# Mutations in a nanobody directed at UPF0303 protein RL3365

The target was UPF0303 protein RL3365 from *Rhizobium johnstonii*.

Target sequence: MTIDDDLSRIAEQEKVLSFDAFDLTTAWQLGKLLQELATERGLGIAIDVTLHSMPVFYAALPGVTPDNVNWVRRKRNMVLRYFRSSYASGLKLQKDGKTVEDNGLSGADYAPHGGSFPINVKGSGCIGAVTVSGLPQRDDHNLAVEALALMLAKDLDTLRLA

Starting nanobody, numbered sequentially along the chain: EVQLVESGGGLVQPGGSLTLSCAASGSLSEYKYVAWYRQAPGKKRELVAGILKGIGASYMDSVKGRFTISRDNAKNSVYLQMNSLRAEDTAVYYCAAIDTRTAPITKYWGQGTLVTVSS

Backbone model:
Amino acid sequence: MTIDDDLSRIAEQEKVLSFDAFDLTTAWQLGKLLQELATERGLGIAIDVTLHSMPVFYAALPGVTPDNVNWVRRKRNMVLRYFRSSYASGLKLQKDGKTVEDNGLSGADYAPHGGSFPINVKGSGCIGAVTVSGLPQRDDHNLAVEALALMLAKDLDTLRLA
Amino acid sequence: EVQLVESGGGLVQPGGSLTLSCAASGSLSEYKYVAWYRQAPGKKRELVAGILKGIGASYMDSVKGRFTISRDNAKNSVYLQMNSLRAEDTAVYYCAAIDTRTAPITKYWGQGTLVTVSS
Repeated sequence: MTIDDDLSRIAEQEKVLSFDAFDLTTAWQLGKLLQELATERGLGIAIDVTLHSMPVFYAALPGVTPDNVNWVRRKRNMVLRYFRSSYASGLKLQKDGKTVEDNGLSGADYAPHGGSFPINVKGSGCIGAVTVSGLPQRDDHNLAVEALALMLAKDLDTLRLA
Repeated sequence: EVQLVESGGGLVQPGGSLTLSCAASGSLSEYKYVAWYRQAPGKKRELVAGILKGIGASYMDSVKGRFTISRDNAKNSVYLQMNSLRAEDTAVYYCAAIDTRTAPITKYWGQGTLVTVSS
């Protein structure tokens, strides 16, 4: 898969994985689903669901350290700034041979790496982010996509990155 | 390993209703996600509706408000109530149990039941 192929697939994910409505109950359900998927697979991840300035769901599963908590914050900051997944932003920077510092941002606060995905609502756009940290970045990204696809009755086979 | 058997398909006029049933030989309660898919002639199989344990039902956009997925734990069965049927709903409908314990997920399929919506 090329960077362009991945960017194209992620753009489709961001278009298709949008909600008709998203409230605090939905946010909790998304976080709980991620916790359940991770637990049944034995994964040590941190999970965050945040609606812009309001954290709604946070879980640190066994194996997580404060380093993962910092990764969550930095990945989330990418989504909340650009309204694109943190993986798409990272792949775009890689394609252009650039870093977040080239855009006037600090790597201490912005991590352009897979694992954070915009919460999109039809007619409103990005209202927050769901973030995972603890796996290789492509796997963090795919886990977030999987949970969203399951909640939205979207076919994961056509959406996940290989 | 679960085995799934669909029933309830048939010929129906536009605007009509059908109820599809999916009976499992193994425990469906072991599967976090159970779903109905459909495949129209010449088209890819598509996810129609699913029940996610602890969260509830979700639907593809074109069937929202017309289709209802439900589950009967006592009968180890899943149902799809299809109302206000349209010609575009004509397809073979498949029940699926989805094992979410792996990445990528594994799907177990039934044999399918044909629904034809025609005048």

All structures and effects on binding were computed, and are presumably reasonable estimates rather than measurements.

## T102S and I105S

Serine replaced two residues in the binder's CDR3: Thr102, whose backbone hydrogen-bonded to target Arg41, and Ile105, which lay against target Leu156. For this pair, the model expected binding to hold, and the starting design remained the incumbent, or best design so far. Ser105 hydrogen-bonded to target Glu146, while Ser102 only grazed Arg41, so gains and losses may have cancelled.

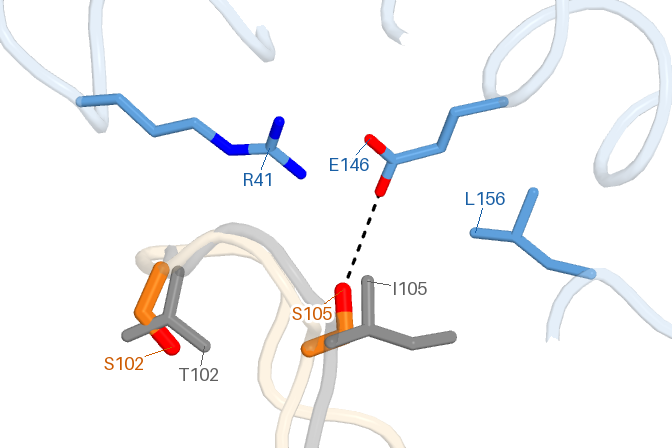
I105S and T102S, with old side chains in gray, new ones in orange, and target Arg41, Glu146 and Leu156 in blue. These views use one predicted model apiece and draw its polar contacts as dashes; a bond that most other predictions lack is treated as absent in the text.

## I105L

Binder Ile105, in contact with target Leu156, was changed to its isomer leucine. The predicted effect on binding, judged against the incumbent, was an improvement, and I105L was carried forward. Leu105 reached target Glu146 as well as Leu156. Moving the side-chain branch may have eased the local fit, although the extra contact was not necessarily the cause.

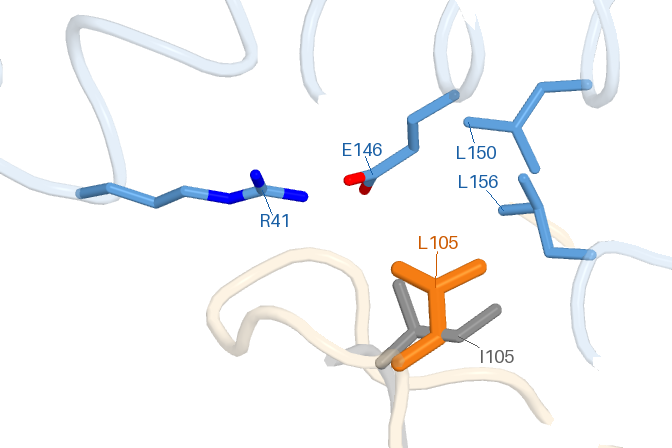
I105L beside target Arg41, Glu146, Leu150 and Leu156.

## S58M, T100H and T102W

In the binder's CDR2, Ser58 had hydrogen-bonded to the backbone of target Met151 and touched Leu152 and Ala153. In CDR3, Thr100 had touched target Leu37 and hydrogen-bonded to Glu40, while its backbone and that of Thr102 bonded to target Arg41. With all three replaced, the nanobody ended up a far weaker predicted binder, and the mutant was discarded. It could not be placed reliably on the target. Bulky side chains may have crowded sites suited to small polar ones, but no single mutation could be blamed.

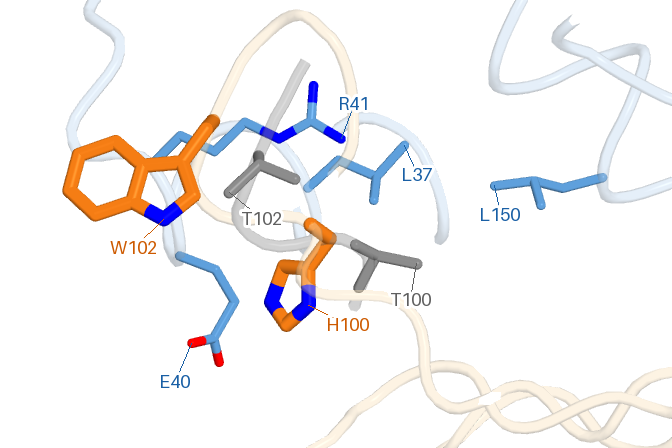
T100H and T102W with target Leu37, Glu40, Arg41 and Leu150.

## T100H and T102D

The same binder threonines, which together engaged target Leu37, Glu40 and Arg41, became histidine and aspartate. The model expected binding to fall sharply, and the incumbent stayed. Again no dependable binding geometry emerged, this time with binder Ser58 intact. The shared T100H was a plausible cause, though position 102 had changed in both mutants.

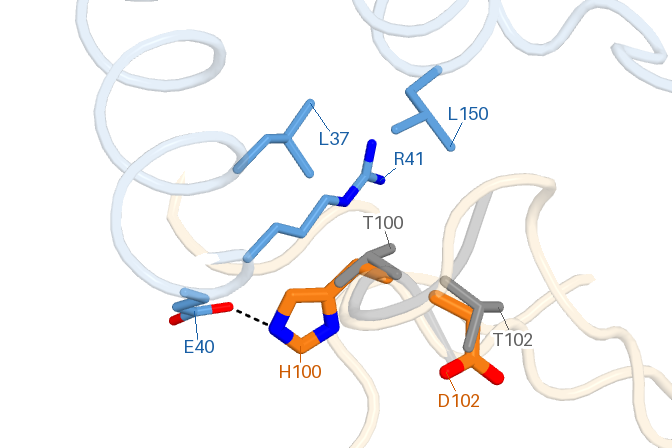
T100H and T102D with target Leu37, Glu40, Arg41 and Leu150.

## L105Y

Tyrosine replaced binder Leu105, which rested on target Glu146 and Leu156. The computed effect on binding was neutral, so leucine was retained. Tyr105 kept both contacts, reached target Leu150 and hydrogen-bonded to Glu146. Losses elsewhere, including the contact of binder Thr100 with target Leu37, may have offset these additions.

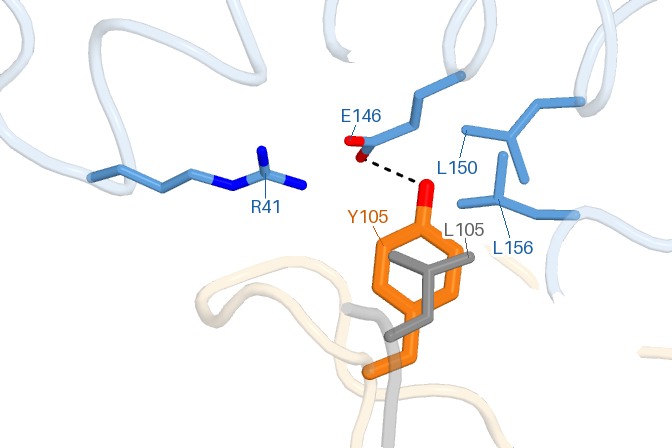
L105Y beside target Arg41, Glu146, Leu150 and Leu156.

## L52Y and L105R

This mutant altered binder Leu52, which sat against target Leu33, Leu150 and Met151, and binder Leu105, which met target Glu146 and Leu156. With both mutations, the nanobody became a slightly stronger predicted binder and the new incumbent. Tyr52 lay along the target helix bearing Leu33, Glu36 and Leu37, while Arg105 formed a salt bridge with Glu146 and still touched Leu156. Either the broad aromatic ring or the charge pairing could have supplied the small gain.

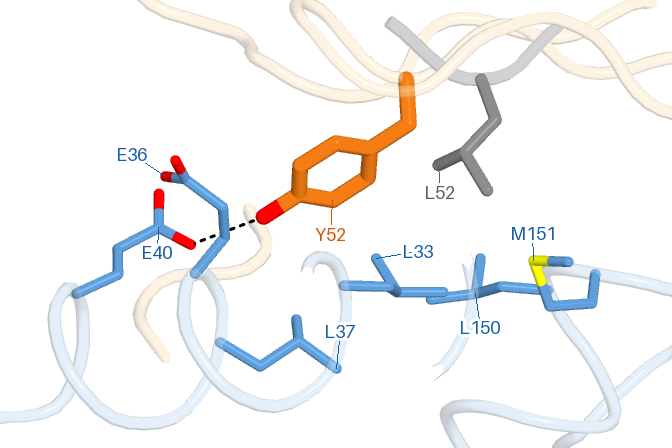
L52Y among target Leu33, Glu36, Leu37, Glu40, Leu150 and Met151.

## K32N

Lys32 in the binder's CDR1, which formed a salt bridge with target Glu36 and touched Glu40, became asparagine. The model expected binding to fall, and the incumbent was kept. Asn32 hydrogen-bonded to Glu40, but the Glu36 bridge disappeared, as did that between binder Arg105 and target Glu146. In this background, a short neutral amide apparently could not replace a positive charge beside the acidic helix.

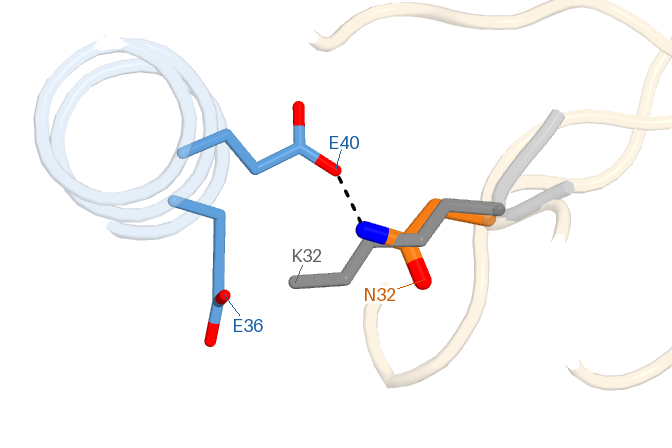
K32N near target Glu36 and Glu40.

## S29A

Alanine replaced binder Ser29, a CDR1 residue with no persistent target contact. The predicted effect on binding was neutral, and the mutation was not adopted. Ala29 also stayed clear of the target, which probably explained why the hydroxyl mattered little.

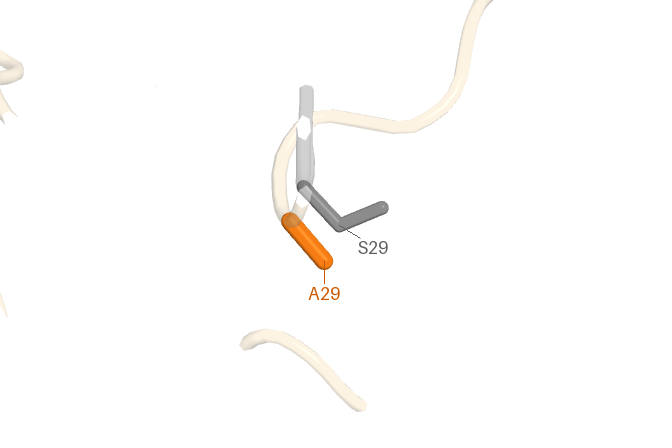
S29A, with no target residue close enough to be drawn.

## K32N, Y33E and R105G

Of the binder residues changed here, Lys32 had engaged target Glu36 and Glu40, Tyr33 had covered target Leu150, and Arg105 had met target Glu146 and Leu156. The mutant ended up a weaker predicted binder and was set aside. Asn32 hydrogen-bonded to Glu40, Glu33 still touched Leu150, and Gly105 made no lasting contact. Lost salt bridges and a carboxylate beside a leucine were both plausible costs, although K32N had been unfavorable even alone.

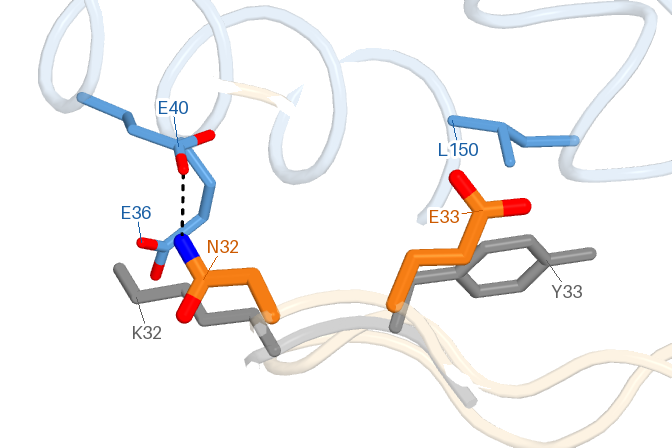
K32N and Y33E with target Glu36, Glu40 and Leu150.

## K32N, K53R and R105Y

Binder Lys32 and Arg105, the salt-bridge partners of target Glu36 and Glu146, were mutated together with binder Lys53, which had no stable target contact. Judged against the incumbent, the modelled effect on binding was an improvement, and all three mutations were carried forward. Asn32 hydrogen-bonded to target Glu40, and Arg53 remained unengaged. Tyr105 hydrogen-bonded to Glu146 and spread across it and target Leu150 and Leu156.

Tyrosine seemed suited to this partly polar, partly hydrophobic patch. However, it had earlier only matched leucine, and K32N alone had been detrimental, so the contacts did not fully explain the gain.

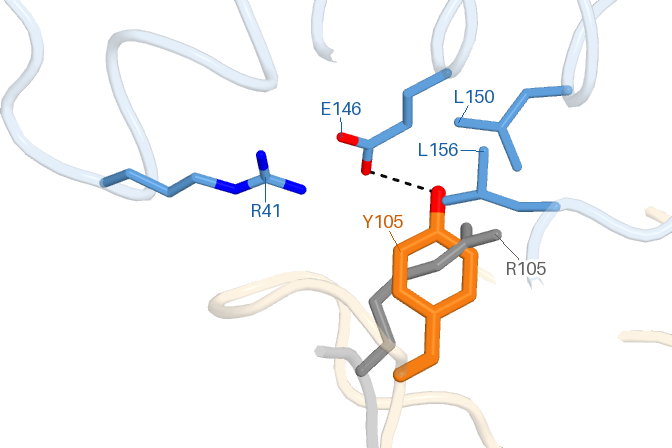
R105Y beside target Arg41, Glu146, Leu150 and Leu156.

## I55F, A103Q and K107H

Before these mutations, binder Ile55 leaned on target Lys32 and Leu33, binder Ala103 skimmed target Glu146, Leu156 and Arg160, and binder Lys107 formed a salt bridge with target Asp157. The model expected binding to fall steeply, and the incumbent stood. Phe55 met target Gln29, Leu33 and Met151, and Gln103 hydrogen-bonded to Arg160, but His107 scarcely reached Asp157. Binder Thr100 also lost its hydrogen bond to target Glu40. These polar losses or the bulk of phenylalanine may have been responsible.

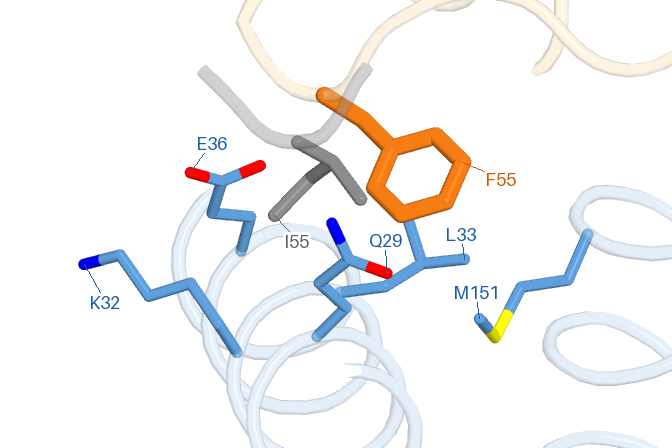
I55F among target Gln29, Lys32, Leu33, Glu36 and Met151.

## S58A and Y105Q

Binder Ser58 had hydrogen-bonded to the backbone of target Leu150 and touched Met151 and Ala153, while binder Tyr105 had covered target Glu146, Leu150 and Leu156. With alanine and glutamine swapped in, the nanobody was predicted to bind much like the incumbent, which was retained. Ala58 touched only Ala153, and Gln105 preserved the Glu146 hydrogen bond and the Leu156 contact. Neither the serine hydroxyl nor the aromatic ring appeared essential.

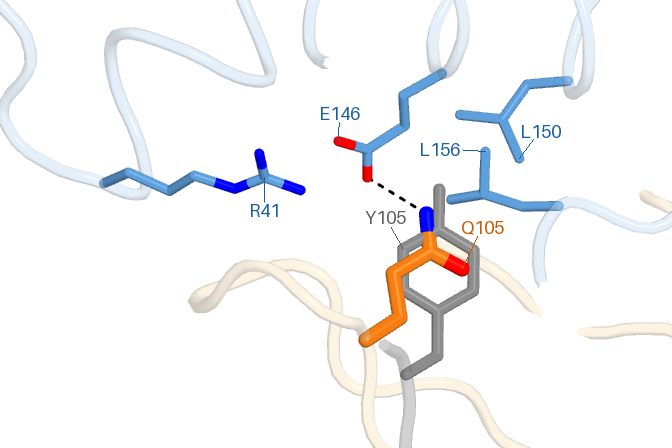
Y105Q beside target Arg41, Glu146, Leu150 and Leu156.

## Y59L, R101I and P104Q

Among these binder residues, only Arg101 had made firm contact, with target Glu40. Tyr59 had brushed target Leu152 and Ala153, and Pro104 had grazed target Asp157 and Arg160. The expected effect on binding was neutral, leaving the incumbent in place. Ile101 still lay against Glu40, while Leu59 and Gln104 stayed peripheral, suggesting that the contact at position 101 did not require a charge.

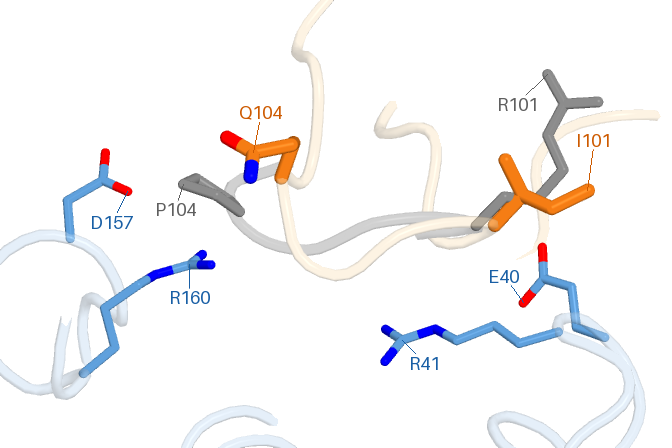
R101I and P104Q with target Glu40, Arg41, Asp157 and Arg160.

## T100L and R101K

Leucine replaced binder Thr100, which hydrogen-bonded to target Glu40 and Arg41, and lysine replaced binder Arg101, which touched Glu40. The model expected binding to fall, and neither mutation was kept. Leu100 met target Leu37, Lys101 still touched Glu40, and both backbones bonded to Arg41. Glu40, however, lost its hydrogen bonds from binder positions 100 and 52. Removal of the threonine hydroxyl seemed a likelier cause than the conservative R101K, though neither was tested alone.

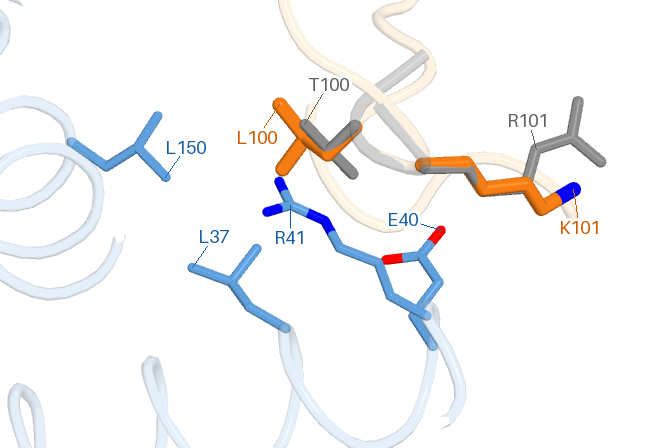
T100L and R101K with target Leu37, Glu40, Arg41 and Leu150.

## Y105G

Glycine replaced binder Tyr105, removing the side chain that engaged target Glu146, Leu150 and Leu156. The mutant ended up with predicted binding about equal to that of the incumbent, which it did not displace. Gly105 had no sustained contact, while binder Pro104 settled against target Arg160. The loop may have compensated, but the contacts did not readily explain such tolerance.

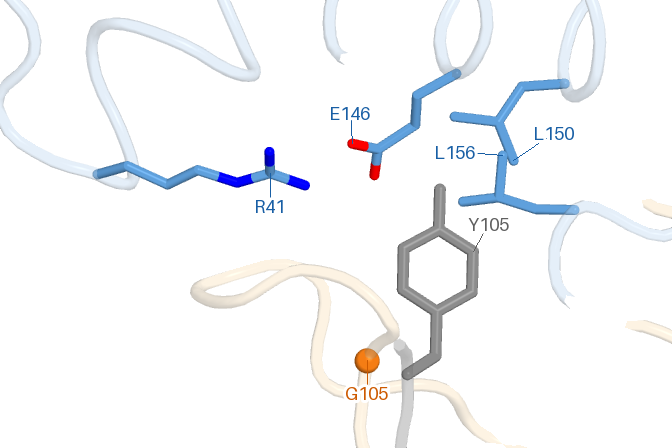
Y105G beside target Arg41, Glu146, Leu150 and Leu156.

## The final design and the target's preferences

The best design overall carried K32N, L52Y, K53R and I105Y, and was predicted to bind far better than the starting nanobody, through a confidently modelled interface.

Final sequence: EVQLVESGGGLVQPGGSLTLSCAASGSLSEYNYVAWYRQAPGKKRELVAGIYRGIGASYMDSVKGRFTISRDNAKNSVYLQMNSLRAEDTAVYYCAAIDTRTAPYTKYWGQGTLVTVSS

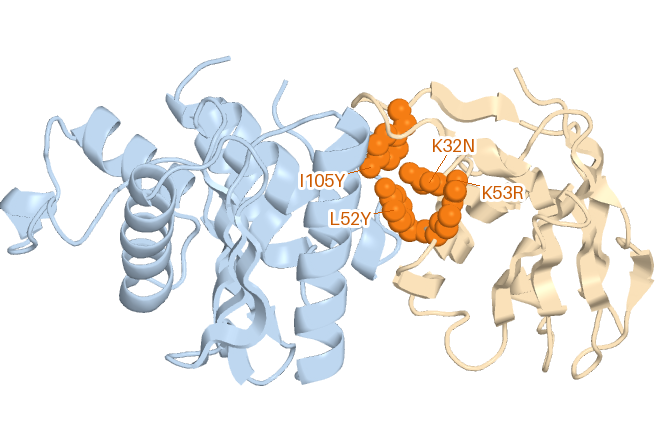
The final complex, with the target in pale blue, the binder in pale orange and side chains that differ from the start as orange spheres.

The predictions favored a binder that combined packing and hydrogen bonding along the target helix from Leu33 to Arg41. Binder Tyr52 and Ile55 supplied aromatic and aliphatic packing, while Asn32, Tyr52 and the small polar Thr100 all hydrogen-bonded to target Glu40. At binder position 32, lysine was preferred in the direct comparison, and asparagine succeeded only alongside K53R and R105Y.

Elsewhere, binder Tyr33, Leu47 and a small residue at position 58 covered target Leu150 to Ala153. Binder Lys107 paired with target Asp157, and binder Asp61 and Lys64, which were never varied, paired with target Lys122 and Asp20, respectively. Binder position 105 preferred leucine to isoleucine early on, but accepted tyrosine, glutamine or even glycine in the final background, so its extensive contacts overstated its importance.

The predictions disfavored mutants that put larger side chains at binder position 100, an acid at 33, or extra bulk at 55 together with loss of Lys107. Each of these cautions rested on combined mutations, and the most consistent was to preserve Thr100 and its hydrogen bond to target Glu40.